The target is a bacterial MaoC-like domain-containing protein.

Target sequence: MILKHWPGRTITEAADHLFCLLIGNHHPLHLDSNYAATTQFGRPVVVGNLVFETIFGMSVSDVSGKALANLAIRSIEFLNPTFHGDTVYAHTEVLKKRHSTSKLDRGIVEVRTTGTNQRAEKVCVFERAVMVPCRNGL

Starting binder: MKIRLDITGGPFKNFLAFNKVLSEIFDLPYDAELTKEEQEEALEKHKDKLKEITKSDVDVTLED

Folding the sequences together gives this model.
């Protein structure tokens, strides 16, 4: 089962700069165009956590909006850089569903969420396990 | 780069610290001032911080 999340998110220079300020990552790779011009990228790269958190947030209402607990984030991979002005899209694949053996009114769902950009390149992939209510299915 | 985390249900605490440390891990392959040995040492320190913040096992793999 694949859930396509709507809408996409354009990641602006302002969003990247504000996120870096908020979390306290001031690495010039994300913030200094003169520094970034000397790197393999040639221009500033969006801080990886903003990309991850954006695709995570895009998935919440479809996957985990009613979650009782977040049990695990199993892997996070970055496959291609994200630049200011790129748009990210996300989809989530359900990998497993099972009932909790200790509590009958809940289940565990394991999912993989994939972020892609407007060039159809993968920018971030992560997996997680969430505990959800078991009233009417997932 | 892969990161494995186990985050149990509870109050959302240490969000800023989690994101700061995680973002610094993601930057490590691209820090031109670090030798490979320095990169690996920094990774291990950040893994330890992330384990403490999340109270969980953390596994990080850096790919070239």
């Amino acid at each position: 089962m694949i859930l396509k999340h709507w809408p996409g998110r354009t990641i602006t220079e302002a969003a990247d700069h504000l996120f870096c300020l908020l979390i306290g990552n001031h690495h010039p790779l994300h913030l200094d165009s003169n520094y970034a011009a000397t790197t393999q990228f040639g221009r500033p790269v969006v801080v990886g956590n903003l990309v991850f958190e954006t695709i995570f947030g895009m998935s919440v209402s479809d996957v985990s909006g009613k979650a009782l607990a977040n049990l695990a984030i199993r892997s996070i991979e970055f496959l291609n850089p994200t630049f200011h002005g790129d748009t990210v899209y996300a989809h989530t694949e359900v990998l497993k569903k099972r009932h909790s053996t200790s509590k009958l009114d809940r289940g565990i769902v394991e999912v993989r969420t994939t972020g892609t950009n407007q060039r159809a390149e993968k920018v971030c992939v992560f997996e997680r396990a969430v505990m959800v209510p078991c009233r009417n299915g997932l | 780069m892969k990161i494995r985390l186990d985050i149990t249900g509870g109050p959302f605490k240490n969000f800023l610290a989690f994101n700061k440390v995680l973002s610094e891990i993601f930057d490590l392959p691209y820090d031109a001032e670090l030798t490979k040995e320095e990169q690996e040492e920094a990774l291990e320190k950040h893994k330890d911080k992330l384990k403490e913040i999340t109270k969980s096992d953390v596994d990080v793999t850096l790919e070239d």

All structures and binding effects described here are computed predictions, not laboratory measurements.

## Step 1: Positions 3, 5 and 30

The binder edits Ile3→Met and Leu5→Ile in the first strand, with Tyr30→Leu in the first helix, leave computed binding about level. The backbone hydrogen bond to target Ser75 passes from position 3 to position 5, and Leu30 keeps target Leu29 and Phe41 while losing Gln40. The starting binder remains the template, the best design so far on which each step builds.

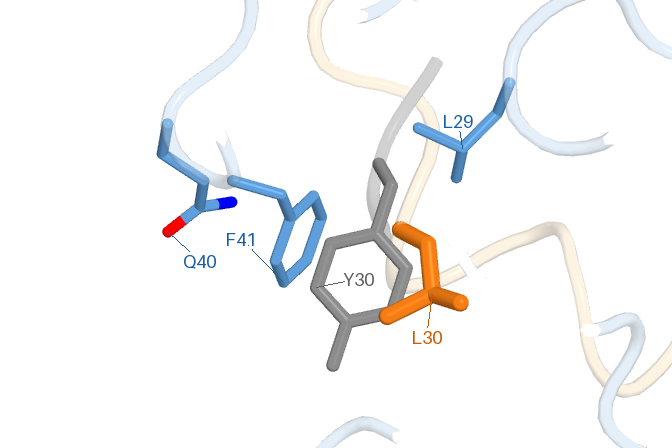
Tyr30→Leu beside target Leu29, Gln40 and Phe41, with the old side chain gray, the new one orange and target residues blue. In every panel, a dashed line is a polar contact in that particular model; the text follows the consensus of the predictions, so the two can differ.

## Step 2: Position 7

Ile7→Phe, in the strand, makes little difference to computed binding. Isoleucine only grazes target residues Asn70 to Ile73, whereas the ring rests against Ile73. That packing alone seems insufficient, and the edit is dropped.

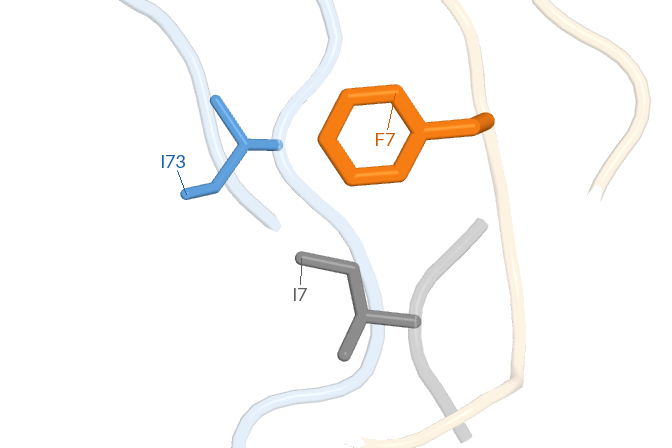
Ile7→Phe near target Ile73, with the old binder overlaid on the new pose.

## Step 3: Positions 1, 2 and 30

Met1→Gly, Lys2→Arg and Tyr30→Trp are predicted to leave stability much as it was. Position 1 loses its backbone bond to target Glu77, but Arg2 forms a salt bridge there. Trp30 keeps target Phe41 and trades Leu29 and Gln40 for Pro81. Gains and losses may cancel, and the template stands.

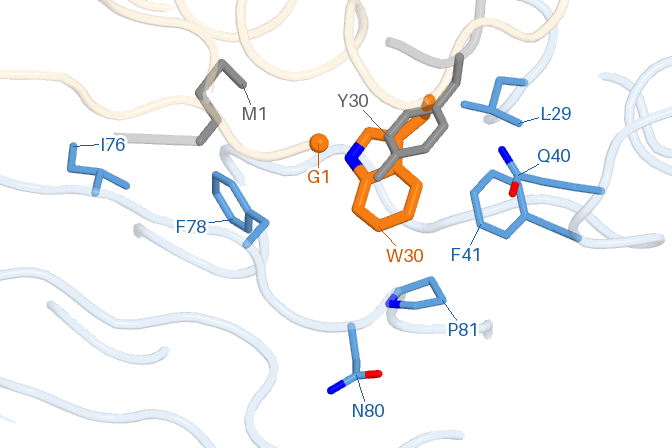
Tyr30→Trp and Met1→Gly, with target residues including Leu29, Phe41, Phe78 and Pro81.

## Step 4: Position 20

The helix edit Lys20→Tyr is predicted to destabilize the complex and is discarded. Lysine lies against target Ile23 and Gly24. A rigid ring may fit poorly there, but the variant's placement is too uncertain to establish a cause.

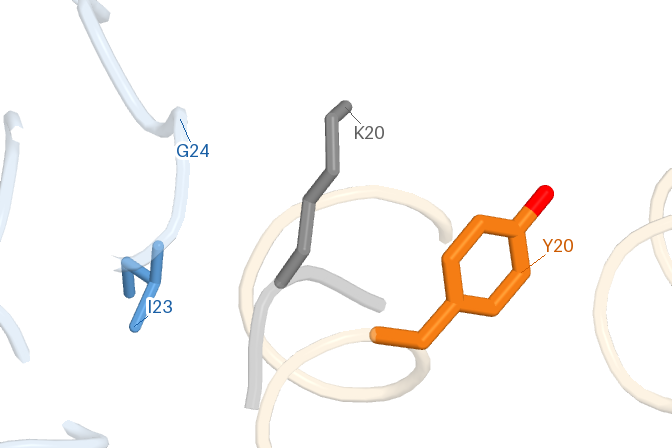
Lys20→Tyr beside target Ile23 and Gly24.

## Step 5: Position 9

With Gly9→Ala, in the loop after the strand, computed binding holds steady. Glycine skims target Asn70, and alanine is just as loosely associated with Leu71 and Ala72. The template keeps glycine.

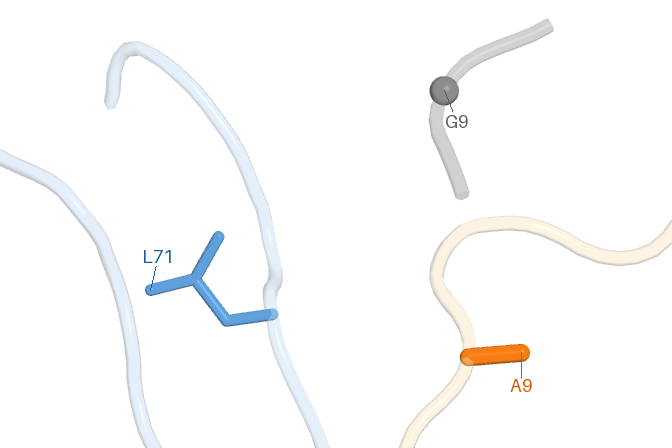
Gly9→Ala near target Leu71, with the old binder superimposed on the new pose.

## Step 6: Positions 1, 18 and 26

Met1→Phe, with the helix edits Phe18→Leu and Phe26→Gln, brings no clear change in computed binding. Phe1 meets target Phe78, while Leu18 has no consistent partner. Gln26 gives up packing on target Ile76 but hydrogen-bonds to Asn49 and the Gly48 backbone, suggesting that this position tolerates a polar residue. None of the edits is kept.

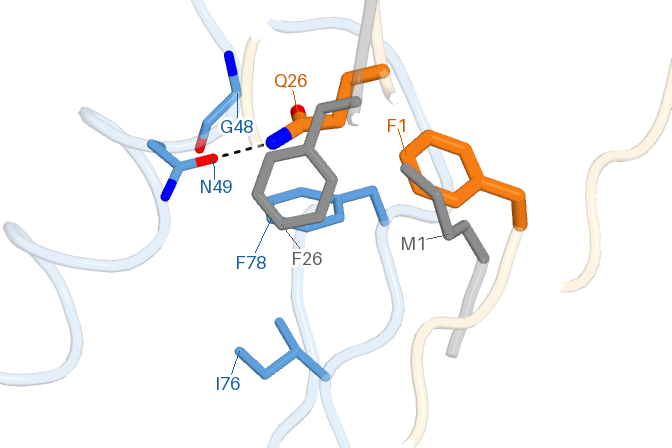
Phe26→Gln and Met1→Phe with target Gly48, Asn49, Ile76 and Phe78.

## Step 7: Position 7

Computed binding goes up with Ile7→Met. Methionine packs against target Ile73 and adds a backbone hydrogen bond to it. Along the strand, binder Met1 and Leu5 gain backbone bonds to target Phe78 and Arg74, and binder Asp6 forms a salt bridge with Arg74.

Phenylalanine also reaches Ile73 in step 2, so the benefit plausibly comes from a flexible, unbranched side chain letting the strands pair more fully. Met7 enters the template.

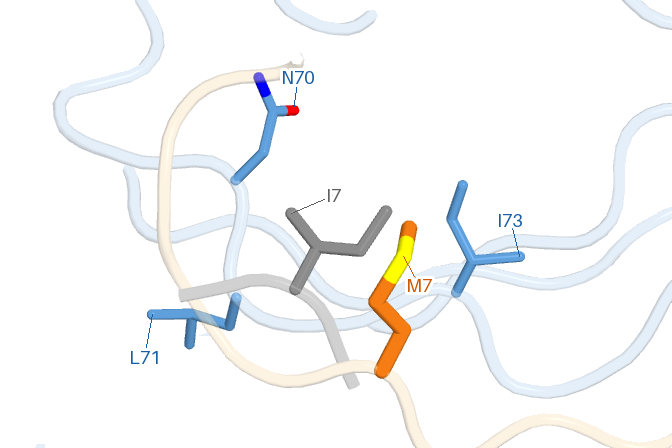
Ile7→Met beside target Asn70, Leu71 and Ile73.

## Step 8: Positions 26 and 32

Together, Phe26→Ser and Ala32→Glu are predicted to stabilize the complex, and both are kept. Ser26 retains target Phe78 but loses His30 and Gly48. In the loop after the helix, where alanine had no lasting contact, Glu32 reaches target Thr39 and hydrogen-bonds to the side chain and backbone of Gln40.

Binder Ile3 and Leu22 also settle against target Phe78, perhaps using room the ring has vacated. Neither edit is tested alone, so the credit cannot be divided.

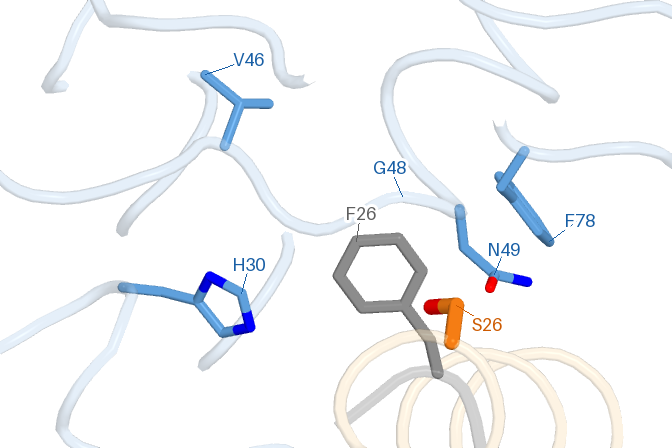
Phe26→Ser among target His30, Val46, Gly48, Asn49 and Phe78.

## Step 9: Positions 1, 24 and 30

Met1→Gly, Glu24→Gln and Tyr30→Phe send computed binding sharply down and are rejected. Gly1 loses the backbone bond to target Phe78, binder Ile3 shifts its pairing from target Ile76 to Phe78, and binder Leu5 lets go of target Ile73 and Arg74.

In the helix, position 24 stays marginal and Phe30 keeps tyrosine's target partners Leu29, Phe41 and Val45. Reduced strand pairing is a possible cause, though the missing hydroxyl cannot be excluded.

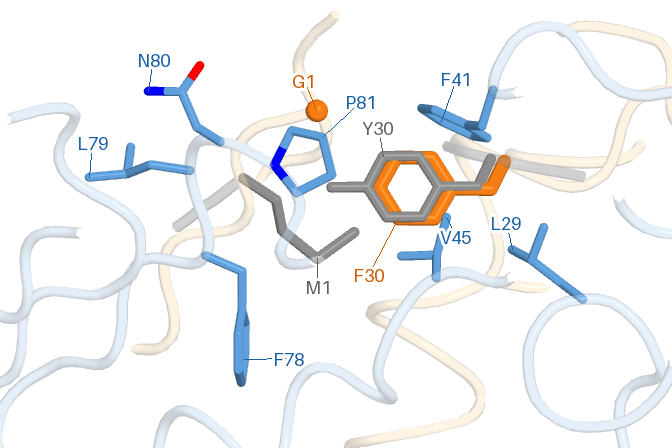
Tyr30→Phe and Met1→Gly, with target residues including Leu29, Phe41, Val45 and Phe78.

## Step 10: Position 2

On its own, Lys2→Arg is neutral for computed binding. Lysine lies against target Glu77, while arginine only brushes that strand, without the salt bridge seen in step 3. Lysine stays.

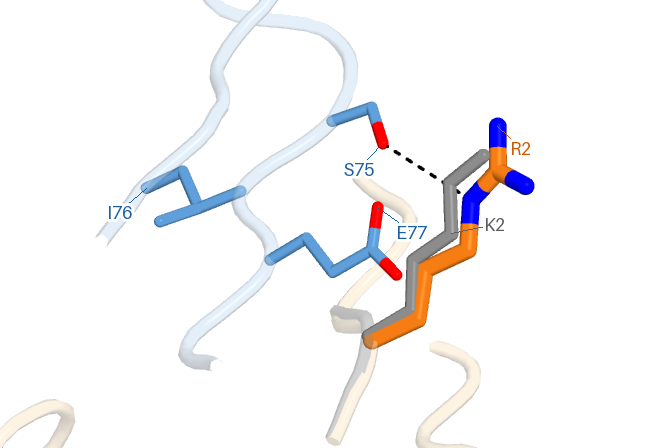
Lys2→Arg opposite target Ser75, Ile76 and Glu77.

## Step 11: Positions 5, 12 and 20

After Leu5→Val, Phe12→Pro and Lys20→Leu, computed binding goes up, and all three join the template. The strand changes register, with Val5 bonding to the backbone of target Ile76 instead of Arg74, and binder Ile3 to target Phe78. Ile3 makes the same move in step 9, but here position 5 also finds a partner.

Leu20 adds target Asn25 to its contact with Gly24. Position 12 has no steady contact before or after, though proline may stiffen the loop. The individual contributions are unresolved.

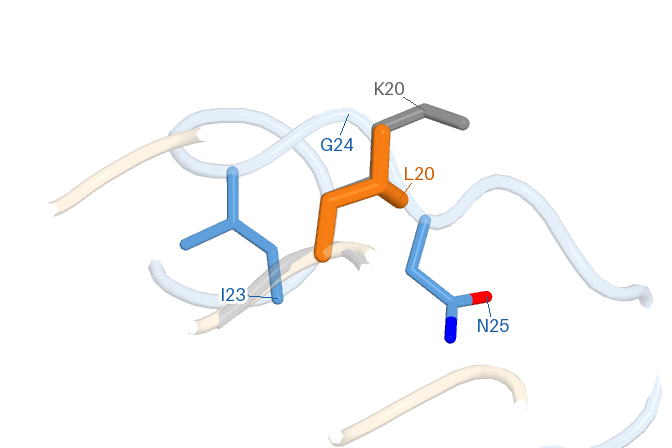
Lys20→Leu beside target Ile23, Gly24 and Asn25.

## Step 12: Position 27

Asp27→Glu, in the helix, is predicted to destabilize the complex. Hydrogen bonds to target Asn25 and His30 survive, but packing moves from Leu29 to His27. Binder Leu20, Tyr30 and Asp31 lose their contacts with target Gly24, Val45 and His27, respectively. The extra methylene probably nudges the helix out of place, and the template retains aspartate.

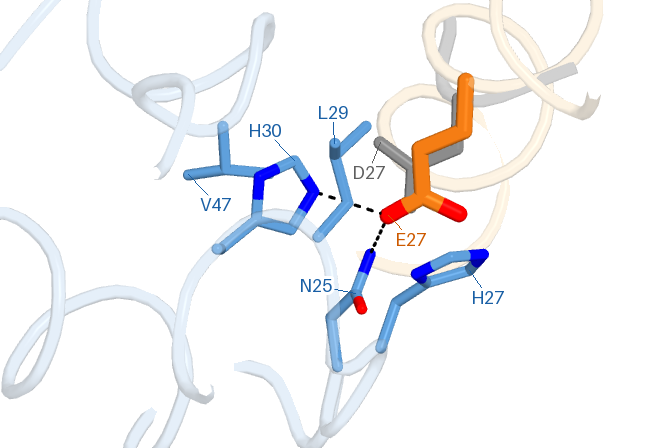
Asp27→Glu among target Asn25, His27, Leu29, His30 and Val47.

## Step 13: Position 3

The strand edit Ile3→Val moves computed binding up and is carried forward. Both residues pack against target Phe78 and bond to its backbone, so the contacts do not explain the gain.

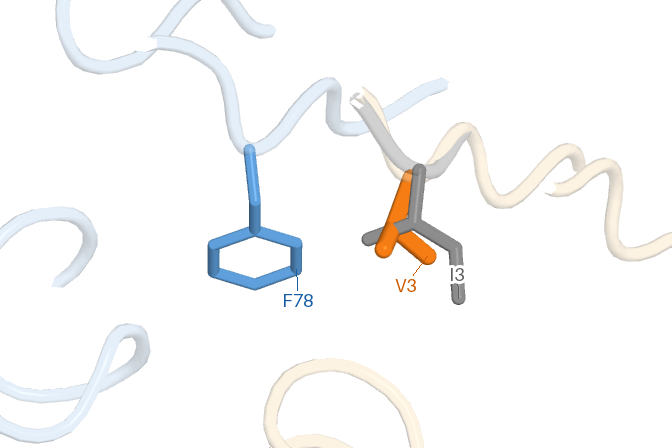
Ile3→Val against target Phe78.

## Step 14: Position 33

Computed binding is essentially unchanged by the loop edit Glu33→Asn. Either residue makes only glancing contact with target Tyr35, and binder Glu32 loses its packing against target Gln40 at no evident cost. The template is unaltered.

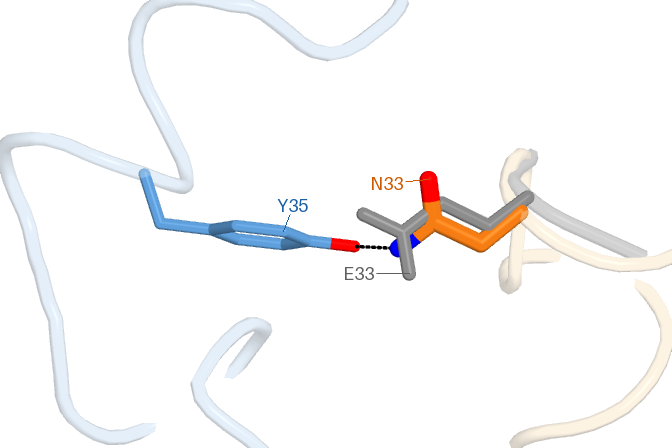
Glu33→Asn near target Tyr35.

## Step 15: Positions 1, 11 and 22

The combination of Met1→Gly, Pro11→Ala and Leu22→Met is predicted to stabilize the complex and is adopted. Pro11 rests on target Asn70, whereas Ala11 forms a backbone hydrogen bond with Leu71, possibly helped by the amide hydrogen that proline lacks. Met22 keeps target Asn49 and Phe78 and extends to Ile76.

Binder Pro12 and Phe18 gain packing on target Ile73 and Ile76. Position 1 is already peripheral, so glycine probably costs little, although no edit is isolated.

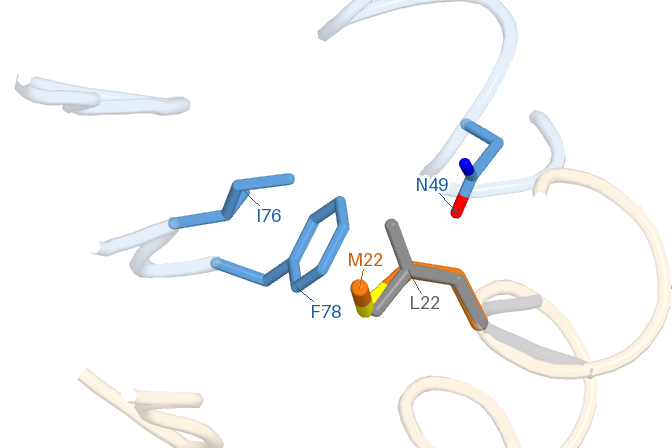
Leu22→Met with target Asn49, Ile76 and Phe78.

## Step 16: Positions 10, 30 and 31

With Gly10→Trp, Tyr30→Met and Asp31→Ile, computed binding goes down steeply, and the template stands. Trp10 finds little to touch, Met30 keeps tyrosine's partners, and Ile31 replaces a hydrogen bond to target His27 with packing.

Binder Glu33 gains a hydrogen bond to target Tyr35, but binder Ala11 loses its bond to target Leu71, and binder Val3 and Met22 lose some packing. A distorted glycine loop or the lost aspartate bond could be responsible.

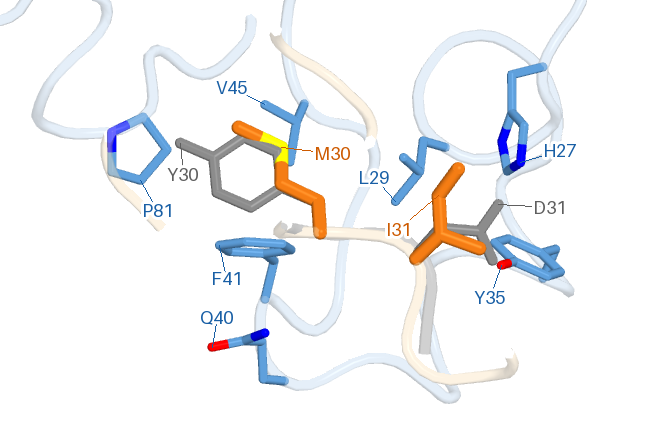
Tyr30→Met and Asp31→Ile, with target residues including His27, Leu29, Phe41 and Val45.

## The resulting design

The best design is the template from step 15, with a confidently modelled interface and computed binding far above that of the starting binder.

Final binder: GKVRVDMTGGAPKNFLAFNLVMSEISDLPYDEELTKEEQEEALEKHKDKLKEITKSDVDVTLED

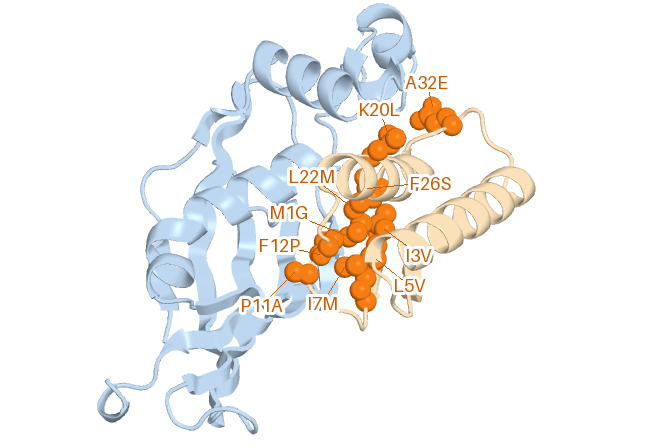
The final complex, with the target pale blue, the binder pale orange and side chains that differ from the start as orange spheres.

## What the target wants

The predictions favor a binder strand paired along the target's own. Binder Val3, Val5 and Met7 bond to the backbones of target Phe78, Ile76 and Arg74, and binder Ala11 adds a bond to target Leu71. Small branched side chains suit positions 3 and 5, while position 7 prefers methionine to isoleucine or phenylalanine.

On the helix, they favor nonpolar packing around short polar side chains. Binder Phe18 and Met22 cover target Ile76, binder Leu20 lies over target Ile23 to Asn25, and binder Tyr30 meets target Leu29, Phe41 and Val45. Binder Asn19 and Ser23, both unvaried, join Asp27 in a hydrogen-bond network with target Asn25, His30, Asn49 and Glu53. Position 26 can be small and polar. Beyond the helix, binder Asp31 and Glu32 supply hydrogen bonds to target His27 and Gln40.

The predictions argue against lengthening binder Asp27 and, with less structural certainty, against tyrosine at position 20. Both large losses in computed binding come from combined edits that replace Tyr30 and reduce backbone pairing. Other Tyr30 replacements are tolerated in the starting binder, so its role is unsettled, but the safer course is to keep it and avoid disturbing the paired strand and its adjoining loop.